A nanobody against UbiJ, one round at a time

An aspartate projects from a helix of UbiJ, offering a negative charge near the middle of the site considered here. Around it lie further acidic residues, a pair of threonines, a hydrophobic patch and a loop with exposed backbone. UbiJ is an accessory factor for ubiquinone biosynthesis in Pseudomonadota, and the binder is a nanobody. Every structure and effect described here is computed, not measured.

Target sequence: MKTNPQPSRAVALMEITARAVLASREGVVGFADRVADIYLTTVPVDQQRVKFRPMVGDIQQISAAQKANRQTVDRLIKGEVLSFPIDLEDAWVLALPEPHQADALRMLSGRLGLLPAKARSPREAMESVADATRAYADFIARMAPIMADGVIDSRDQPYLKPALTELADLQAALASLQAQLTAALPGEGGKVIPMRGAA

Starting binder: QVQLAESGGGLVQPGGSLRLSCSASGGFSDFWRVGWYRQAPGKQRELVASIISVIGDTTNYADSVKGRFTISRDNVEKRVYLEMNNLKPEDTAVYYCNARDFDGNYWGQGTQVTVSS

This is the structural model for those sequences.
Amino acid sequence: MKTNPQPSRAVALMEITARAVLASREGVVGFADRVADIYLTTVPVDQQRVKFRPMVGDIQQISAAQKANRQTVDRLIKGEVLSFPIDLEDAWVLALPEPHQADALRMLSGRLGLLPAKARSPREAMESVADATRAYADFIARMAPIMADGVIDSRDQPYLKPALTELADLQAALASLQAQLTAALPGEGGKVIPMRGAA
Amino acid sequence: QVQLAESGGGLVQPGGSLRLSCSASGGFSDFWRVGWYRQAPGKQRELVASIISVIGDTTNYADSVKGRFTISRDNVEKRVYLEMNNLKPEDTAVYYCNARDFDGNYWGQGTQVTVSS
């Protein structure tokens, strides 16, 4: 049986977004406000190509800006704009509530042959190492019955989901350690040097 | 039900400082946006400062308070703060704490700040 062609990156993201909006109490209004807030506060002003209105001033000014921003987001979700702006993707994905944010990250990473792992907010290096050590032990414990015959197959089905859960925990712990090690490299300690496209 | 409570308002002389505090039942870790608004007599409520909590905290300030006010969040103490320095008579208002999650937009009852000689 042939697999259907995969939708484009933008179409797939909009499909996840539509489900997220439908499932939320605030709908597109809440999502749009979140997208606009993240974009306006994280993208340098001189690099902002999406024309969101700043949500500042008094309540009436903020409400008018929100209305305009909602229309912009709604047109993107409905596919009424020729292309999805690439600089908006980060804000868009981060604006999604769970589990839809995880679904979007999995979809976007998978298109590039990557597996998603979200770094935790590490408190200090020793806690990160301890977390990784515990996560590794838990993962190995879950893998033991799977690896009894040296093959990962459907006979392992009762053990697969628990093992995948611990693997995700280990990946998150390792991502946190990687971030700390990277931040400690010469020239990267604690200060972001402004560059084209840098935040 | 989310309940926000402000404290730390009062009377202060021009050039003085105040620290407003906002507490939330259950803390602030589930809110993607927290902020402070103010409403002076006869004026509309206006945004003073906000925190967007996505990858760490990103802050935003009204032009009239930049460099004088600092918003911060302490998840251990379950509080959001507004440090107000070099206060001016124009800062006199009722200050409201605001927080948003995916289910709603929540407001406190307000705390009065009065700056006068």

Numbering runs sequentially along each chain and follows no antibody scheme. The aspartate is target D37, which starts out in a salt bridge with binder R33, with binder W32 and I52 alongside. In CDR3, R100 pairs with target E26 and D33, and F102 rests on target R34, L96 and P97. In CDR2, V54 and I55 meet target L94, while framework residues 44 to 47 run along target V56 to Q60. Each round makes one or more swaps in the baseline, the best design so far, and is compared with it.

Once T58Y is introduced in CDR2, the predicted interaction with the target strengthens. The threonine lies against target T41, and the tyrosine covers both T41 and T42. A longer side chain may reach this helical surface more easily, and the methyl groups of threonines offer something nonpolar to rest on. T58Y joins the baseline.

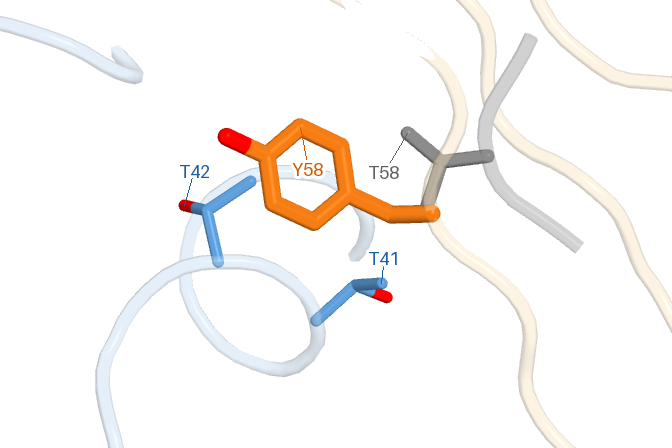
T58Y beside target T41 and T42, with the old side chain in gray, the new one in orange and target residues in blue. In every panel, a dashed line is a polar contact in that particular model; the text counts only contacts that most of the models share.

Following Y58F, predicted affinity is about level with the baseline. Without the hydroxyl, the ring keeps target T42 but leaves T41. Elsewhere, binder Q44 gains a hydrogen bond to target Q60, and binder W107 settles against target I59. Either the hydroxyl matters little or these changes offset its loss. The baseline keeps Y58.

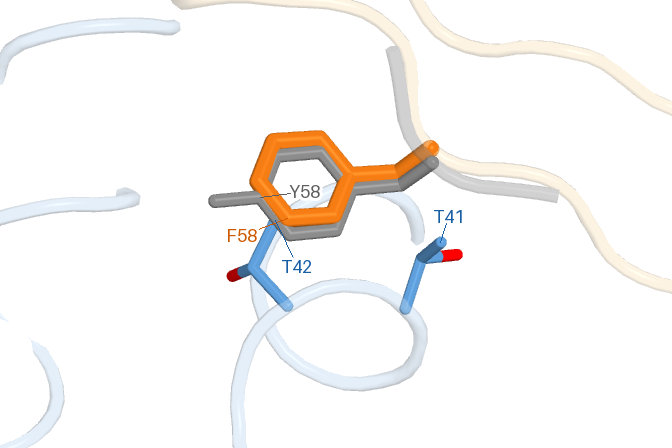
Y58F with target T41 and T42.

The next round models R33K in CDR1, and it appears to enhance binding. Lysine preserves arginine's salt bridge to target D37 and also lies snugly against that residue. The pose shifts, bringing binder W107 onto target I59. The slimmer side chain may let the binder seat better while still answering the negative charge. R33K is carried forward.

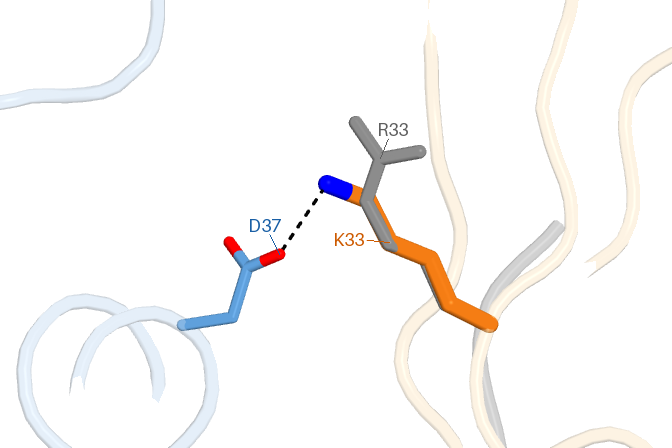
R33K with target D37.

In the model, I55V in CDR2 leaves the binder about as good at binding as before. Both side chains touch target L94. Valine is a carbon shorter but still branched and hydrophobic, which seems sufficient against this leucine. I55 stays.

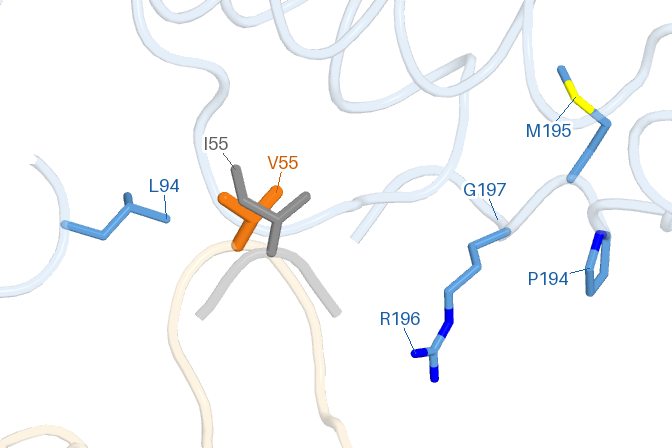
I55V with target L94 and the stretch from P194 to G197.

The binder is next altered by D30L in CDR1 and S53H in CDR2, and its predicted grip stays much as it was. The pose moves, but neither position has a steady target contact before or after, which may be why such different side chains are tolerated. Neither swap is kept.

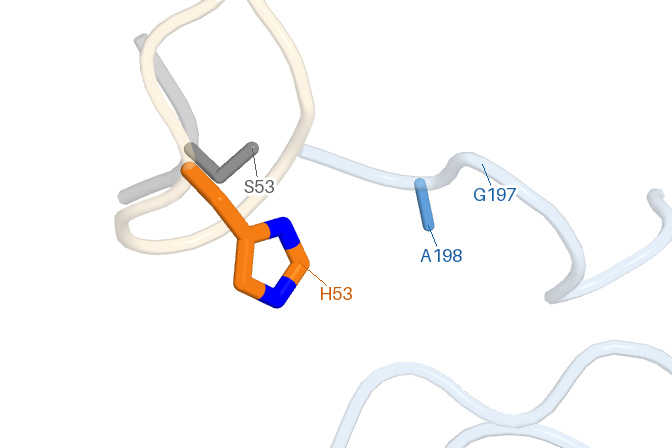
S53H with target G197 and A198.

With K33H in CDR1 and R100H in CDR3, engagement with the target is predicted to fade sharply. In the baseline, K33 forms a salt bridge with target D37, and R100 with target D33. The variant cannot be placed reliably, so its contacts are unknown. Histidine is shorter and mostly uncharged at neutral pH, making it a plausible misfit against either aspartate, though this round cannot divide the loss between the swaps. Both are dropped.

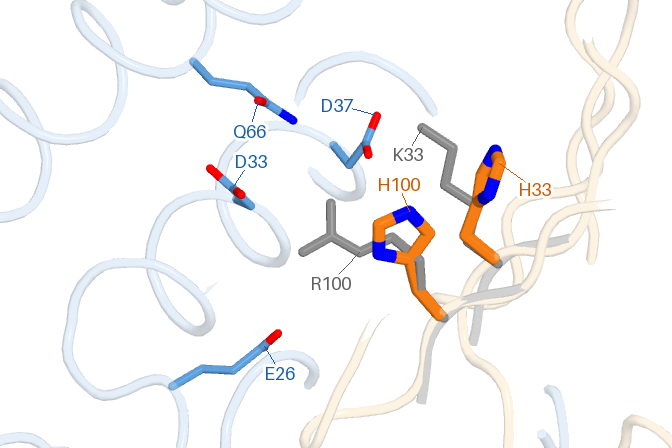
R100H and K33H laid onto the baseline's pose, with target E26, D33, D37 and Q66.

Once S29M in CDR1 and G104K in CDR3 are introduced, the modeled interaction weakens. Position 29 has no lasting target contact as either residue, and position 104 only grazes target E26 both before and after. The contacts do not explain the loss. One possibility is that CDR3 needs the backbone freedom of glycine. The baseline is unchanged.

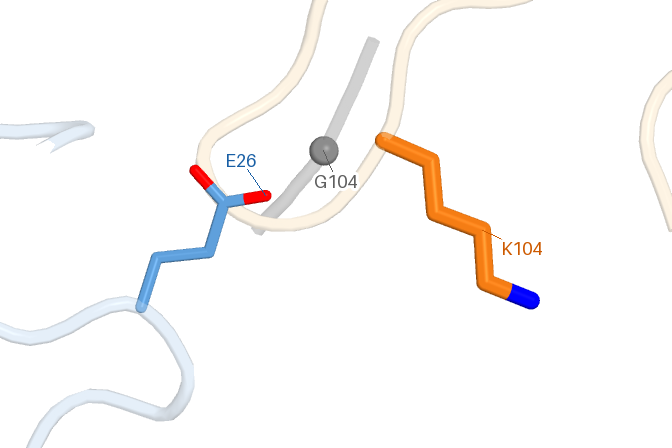
G104K with target E26.

After S29L alone, predicted affinity is roughly maintained. The serine has no steady partner, and the leucine merely brushes R196 in the target's tail. Tolerance of a large hydrophobic residue here casts suspicion on G104K in the previous round, although leucine is not methionine. S29 stays.

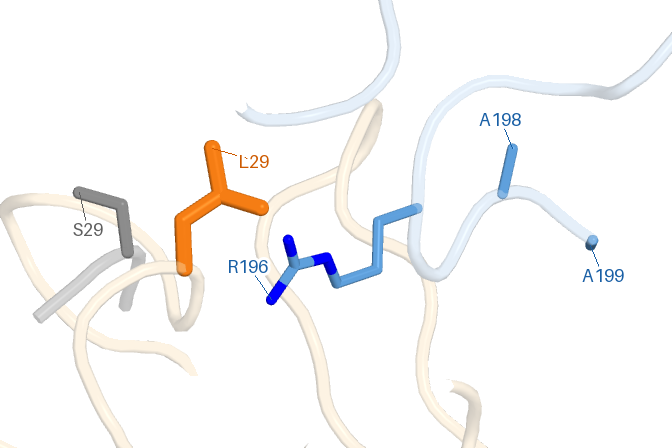
S29L with target R196, A198 and A199.

Modeling D103S in CDR3 appears to leave binding essentially unaffected. The aspartate skims target R25 and E26, and the serine skims only E26. The pose shifts and binder W32 picks up target I38. A marginal charge beside both a basic and an acidic residue may have little net value. The swap is not kept.

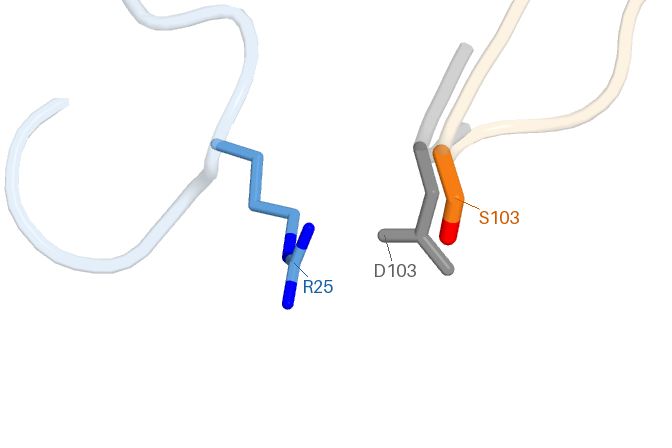
D103S with target R25.

In the model, D30N in CDR1 together with Y58K in CDR2 leaves the binder better at binding. Position 30 still has no steady contact. Lysine at 58 lies on target T41 and gives up the tyrosine's contact with T42. Binder L47 gains target V56, while binder I52 leaves target T41 and W107 leaves target I59. Evidently position 58 needs neither a ring nor both threonines. Each swap makes the binder more positive, which could suit this acidic site, but neither is tested alone. Both enter the baseline.

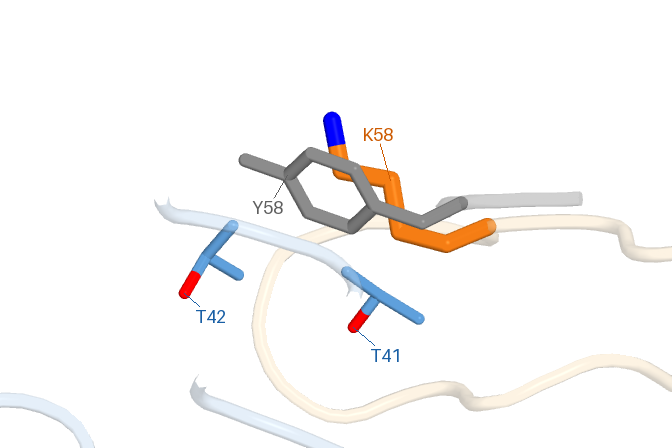
Y58K with target T41 and T42.

The binder is then altered by R100M and F102R, both in CDR3, and its predicted grip loosens greatly. In the baseline, R100 forms salt bridges with target E26 and D33, and F102 sits on target R34, L96 and P97. No dependable pose emerges for the variant. Methionine cannot pair with the acids, and arginine would bring a positive charge to a largely nonpolar patch beside the target's own R34. Either could be costly, and both are discarded.

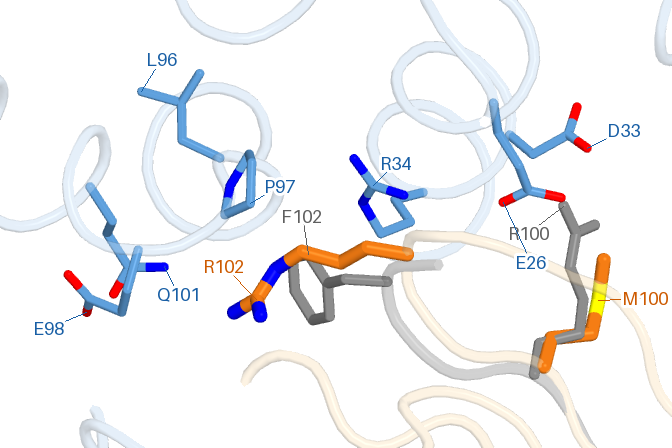
F102R and R100M laid onto the baseline's pose, with target residues including E26, D33, R34, L96 and P97.

With I55S in CDR2 and F102S in CDR3, predicted engagement falls steeply. Baseline I55 lies against target T42 and L94, and F102 covers the patch around target P97. The variant's position is too uncertain to read contacts from. Small, polar serines would probably leave both surfaces poorly covered, but their separate effects are unknown. Neither is kept.

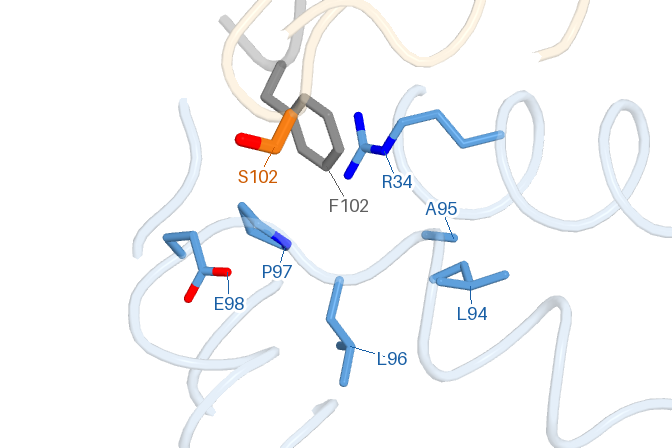
F102S with target R34 and the stretch from L94 to E98.

Once I55V and F102T are introduced at those same positions, the predicted interaction persists almost unaltered. Valine keeps target T42 but loses L94, and threonine keeps target R34 and P97 but loses L96. An aromatic ring at 102 is therefore dispensable in this setting. Unlike serine, both replacements are branched and carry methyl groups, so a modest nonpolar surface at one or both positions may be enough. The baseline retains I55 and F102.

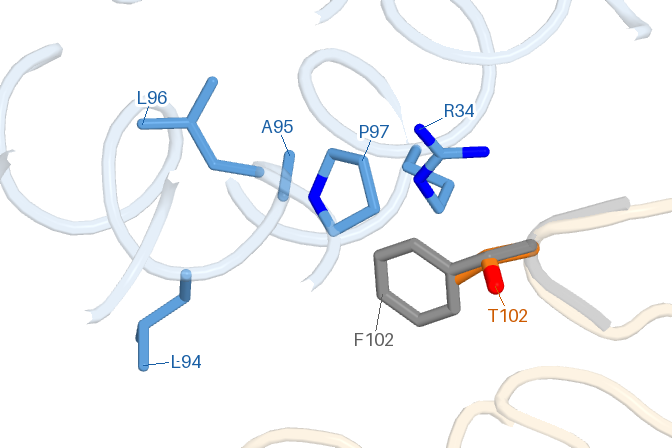
F102T with target R34 and the stretch from L94 to P97.

Following S53D in CDR2, predicted affinity decreases. Neither side chain contacts the target steadily, but binder L47 loses its contact with target V56, so the effect seems indirect. Since histidine was tolerated here alongside D30L, charge is a likelier cause than size: aspartate may disturb the loop or be unwelcome near an acidic surface. S53 stays.

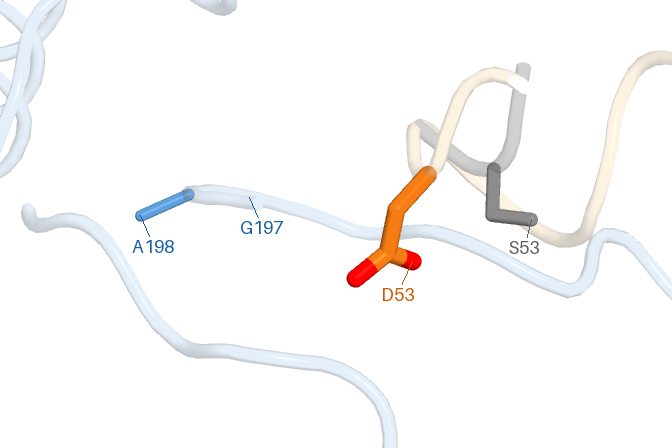
S53D with target G197 and A198.

The next round models S29N in CDR1, which appears to make little difference to binding. Asparagine, like serine, finds no steady partner. Binder K33 lies less closely against target D37, though the salt bridge remains. As with leucine, the result suggests a position at the periphery. The swap is not carried forward.

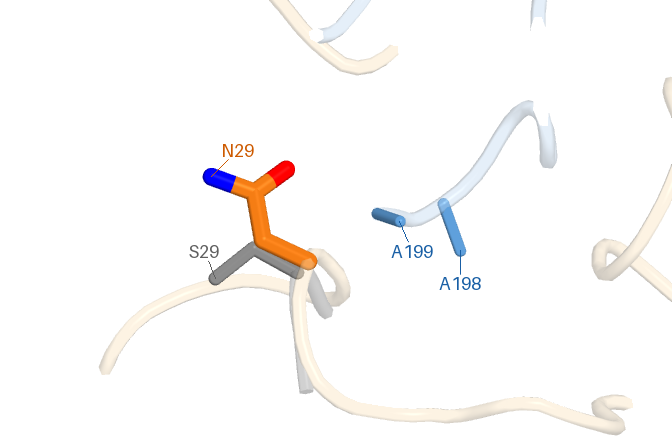
S29N with target A198 and A199.

In the model, I52Y in CDR2 with F102Y in CDR3 leaves the binder worse at binding. I52 simply rests on target D37, whereas Y52 lies against and hydrogen bonds to both D37 and T41. Y102 keeps the phenylalanine's partners, adds target A95 and hydrogen bonds to the backbone of target L94. Binder W32 gains target I38, but binder L47 loses target V56, and R100 no longer lies flush with target D33. The added bulk may push other parts of the interface out of place, at a cost the new hydrogen bonds do not repay. Both swaps are dropped.

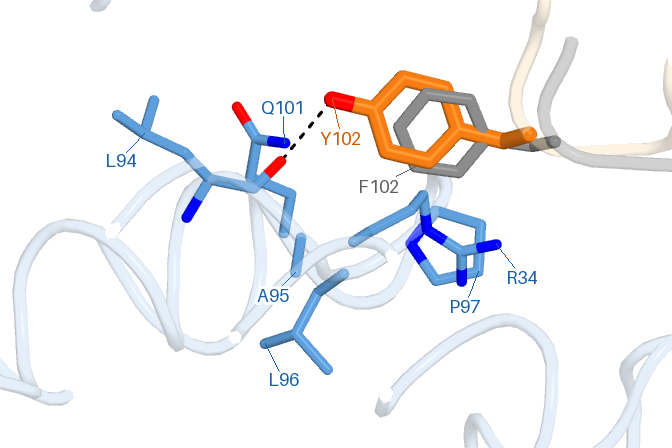
F102Y with target R34, L94 to P97, and Q101.

The binder is altered by F102Y alone, and its predicted grip is about the same as the baseline's. The tyrosine again adds target A95 and the hydrogen bond to the L94 backbone, while keeping R34, L96 and P97. That bond may only repay the cost of taking a hydroxyl out of water. The result points to I52Y, by itself or in combination with Y102, as the source of the previous loss. F102 stays.

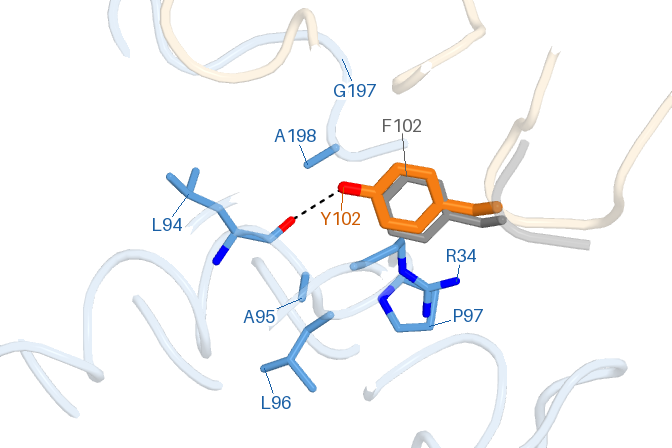
F102Y with target R34, L94 to P97, G197 and A198.

The best design overall carries D30N, R33K and T58K relative to the start. It is predicted to bind far better than the starting nanobody, and its interface is modeled with confidence.

Final binder: QVQLAESGGGLVQPGGSLRLSCSASGGFSNFWKVGWYRQAPGKQRELVASIISVIGDKTNYADSVKGRFTISRDNVEKRVYLEMNNLKPEDTAVYYCNARDFDGNYWGQGTQVTVSS

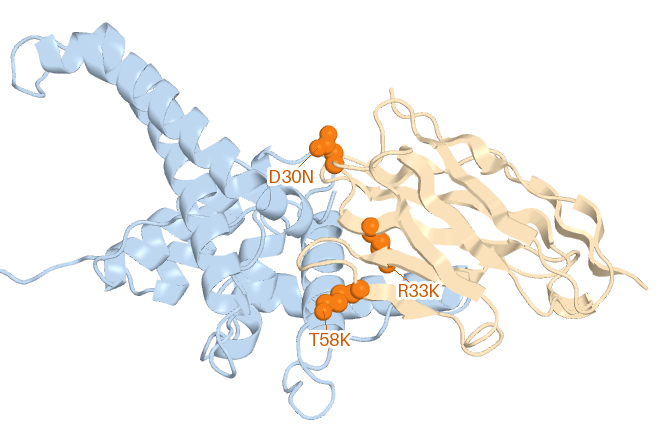
The final complex, with the target in pale blue, the binder in pale orange and side chains that differ from the start as orange spheres.

The predictions favor a binder that meets the target's acids with long, positive side chains: lysine at 33 against target D37, and arginine at 100 against target E26 and D33. They also favor some nonpolar bulk around target L94 to P97, with isoleucine or valine at binder 55 and phenylalanine or tyrosine at 102, where threonine is also tolerated alongside V55. At binder 58, facing target T41 and T42, longer side chains fare better than threonine, with lysine doing best in company with N30. The final model also relies on binder W32 against target R34 and D37, V54 against target I38 and L94, and backbone hydrogen bonds from framework R45 and L47 to target I59 and G57, though none of these positions is varied.

The predictions disfavor aspartate at binder 53 and, less directly, tyrosine at 52 and lysine at 104. The largest computed losses come from paired swaps: histidines at 33 and 100, methionine at 100 with arginine at 102, and serines at 55 and 102. Matching charge and preserving fit appear to count for more on this target than adding contacts.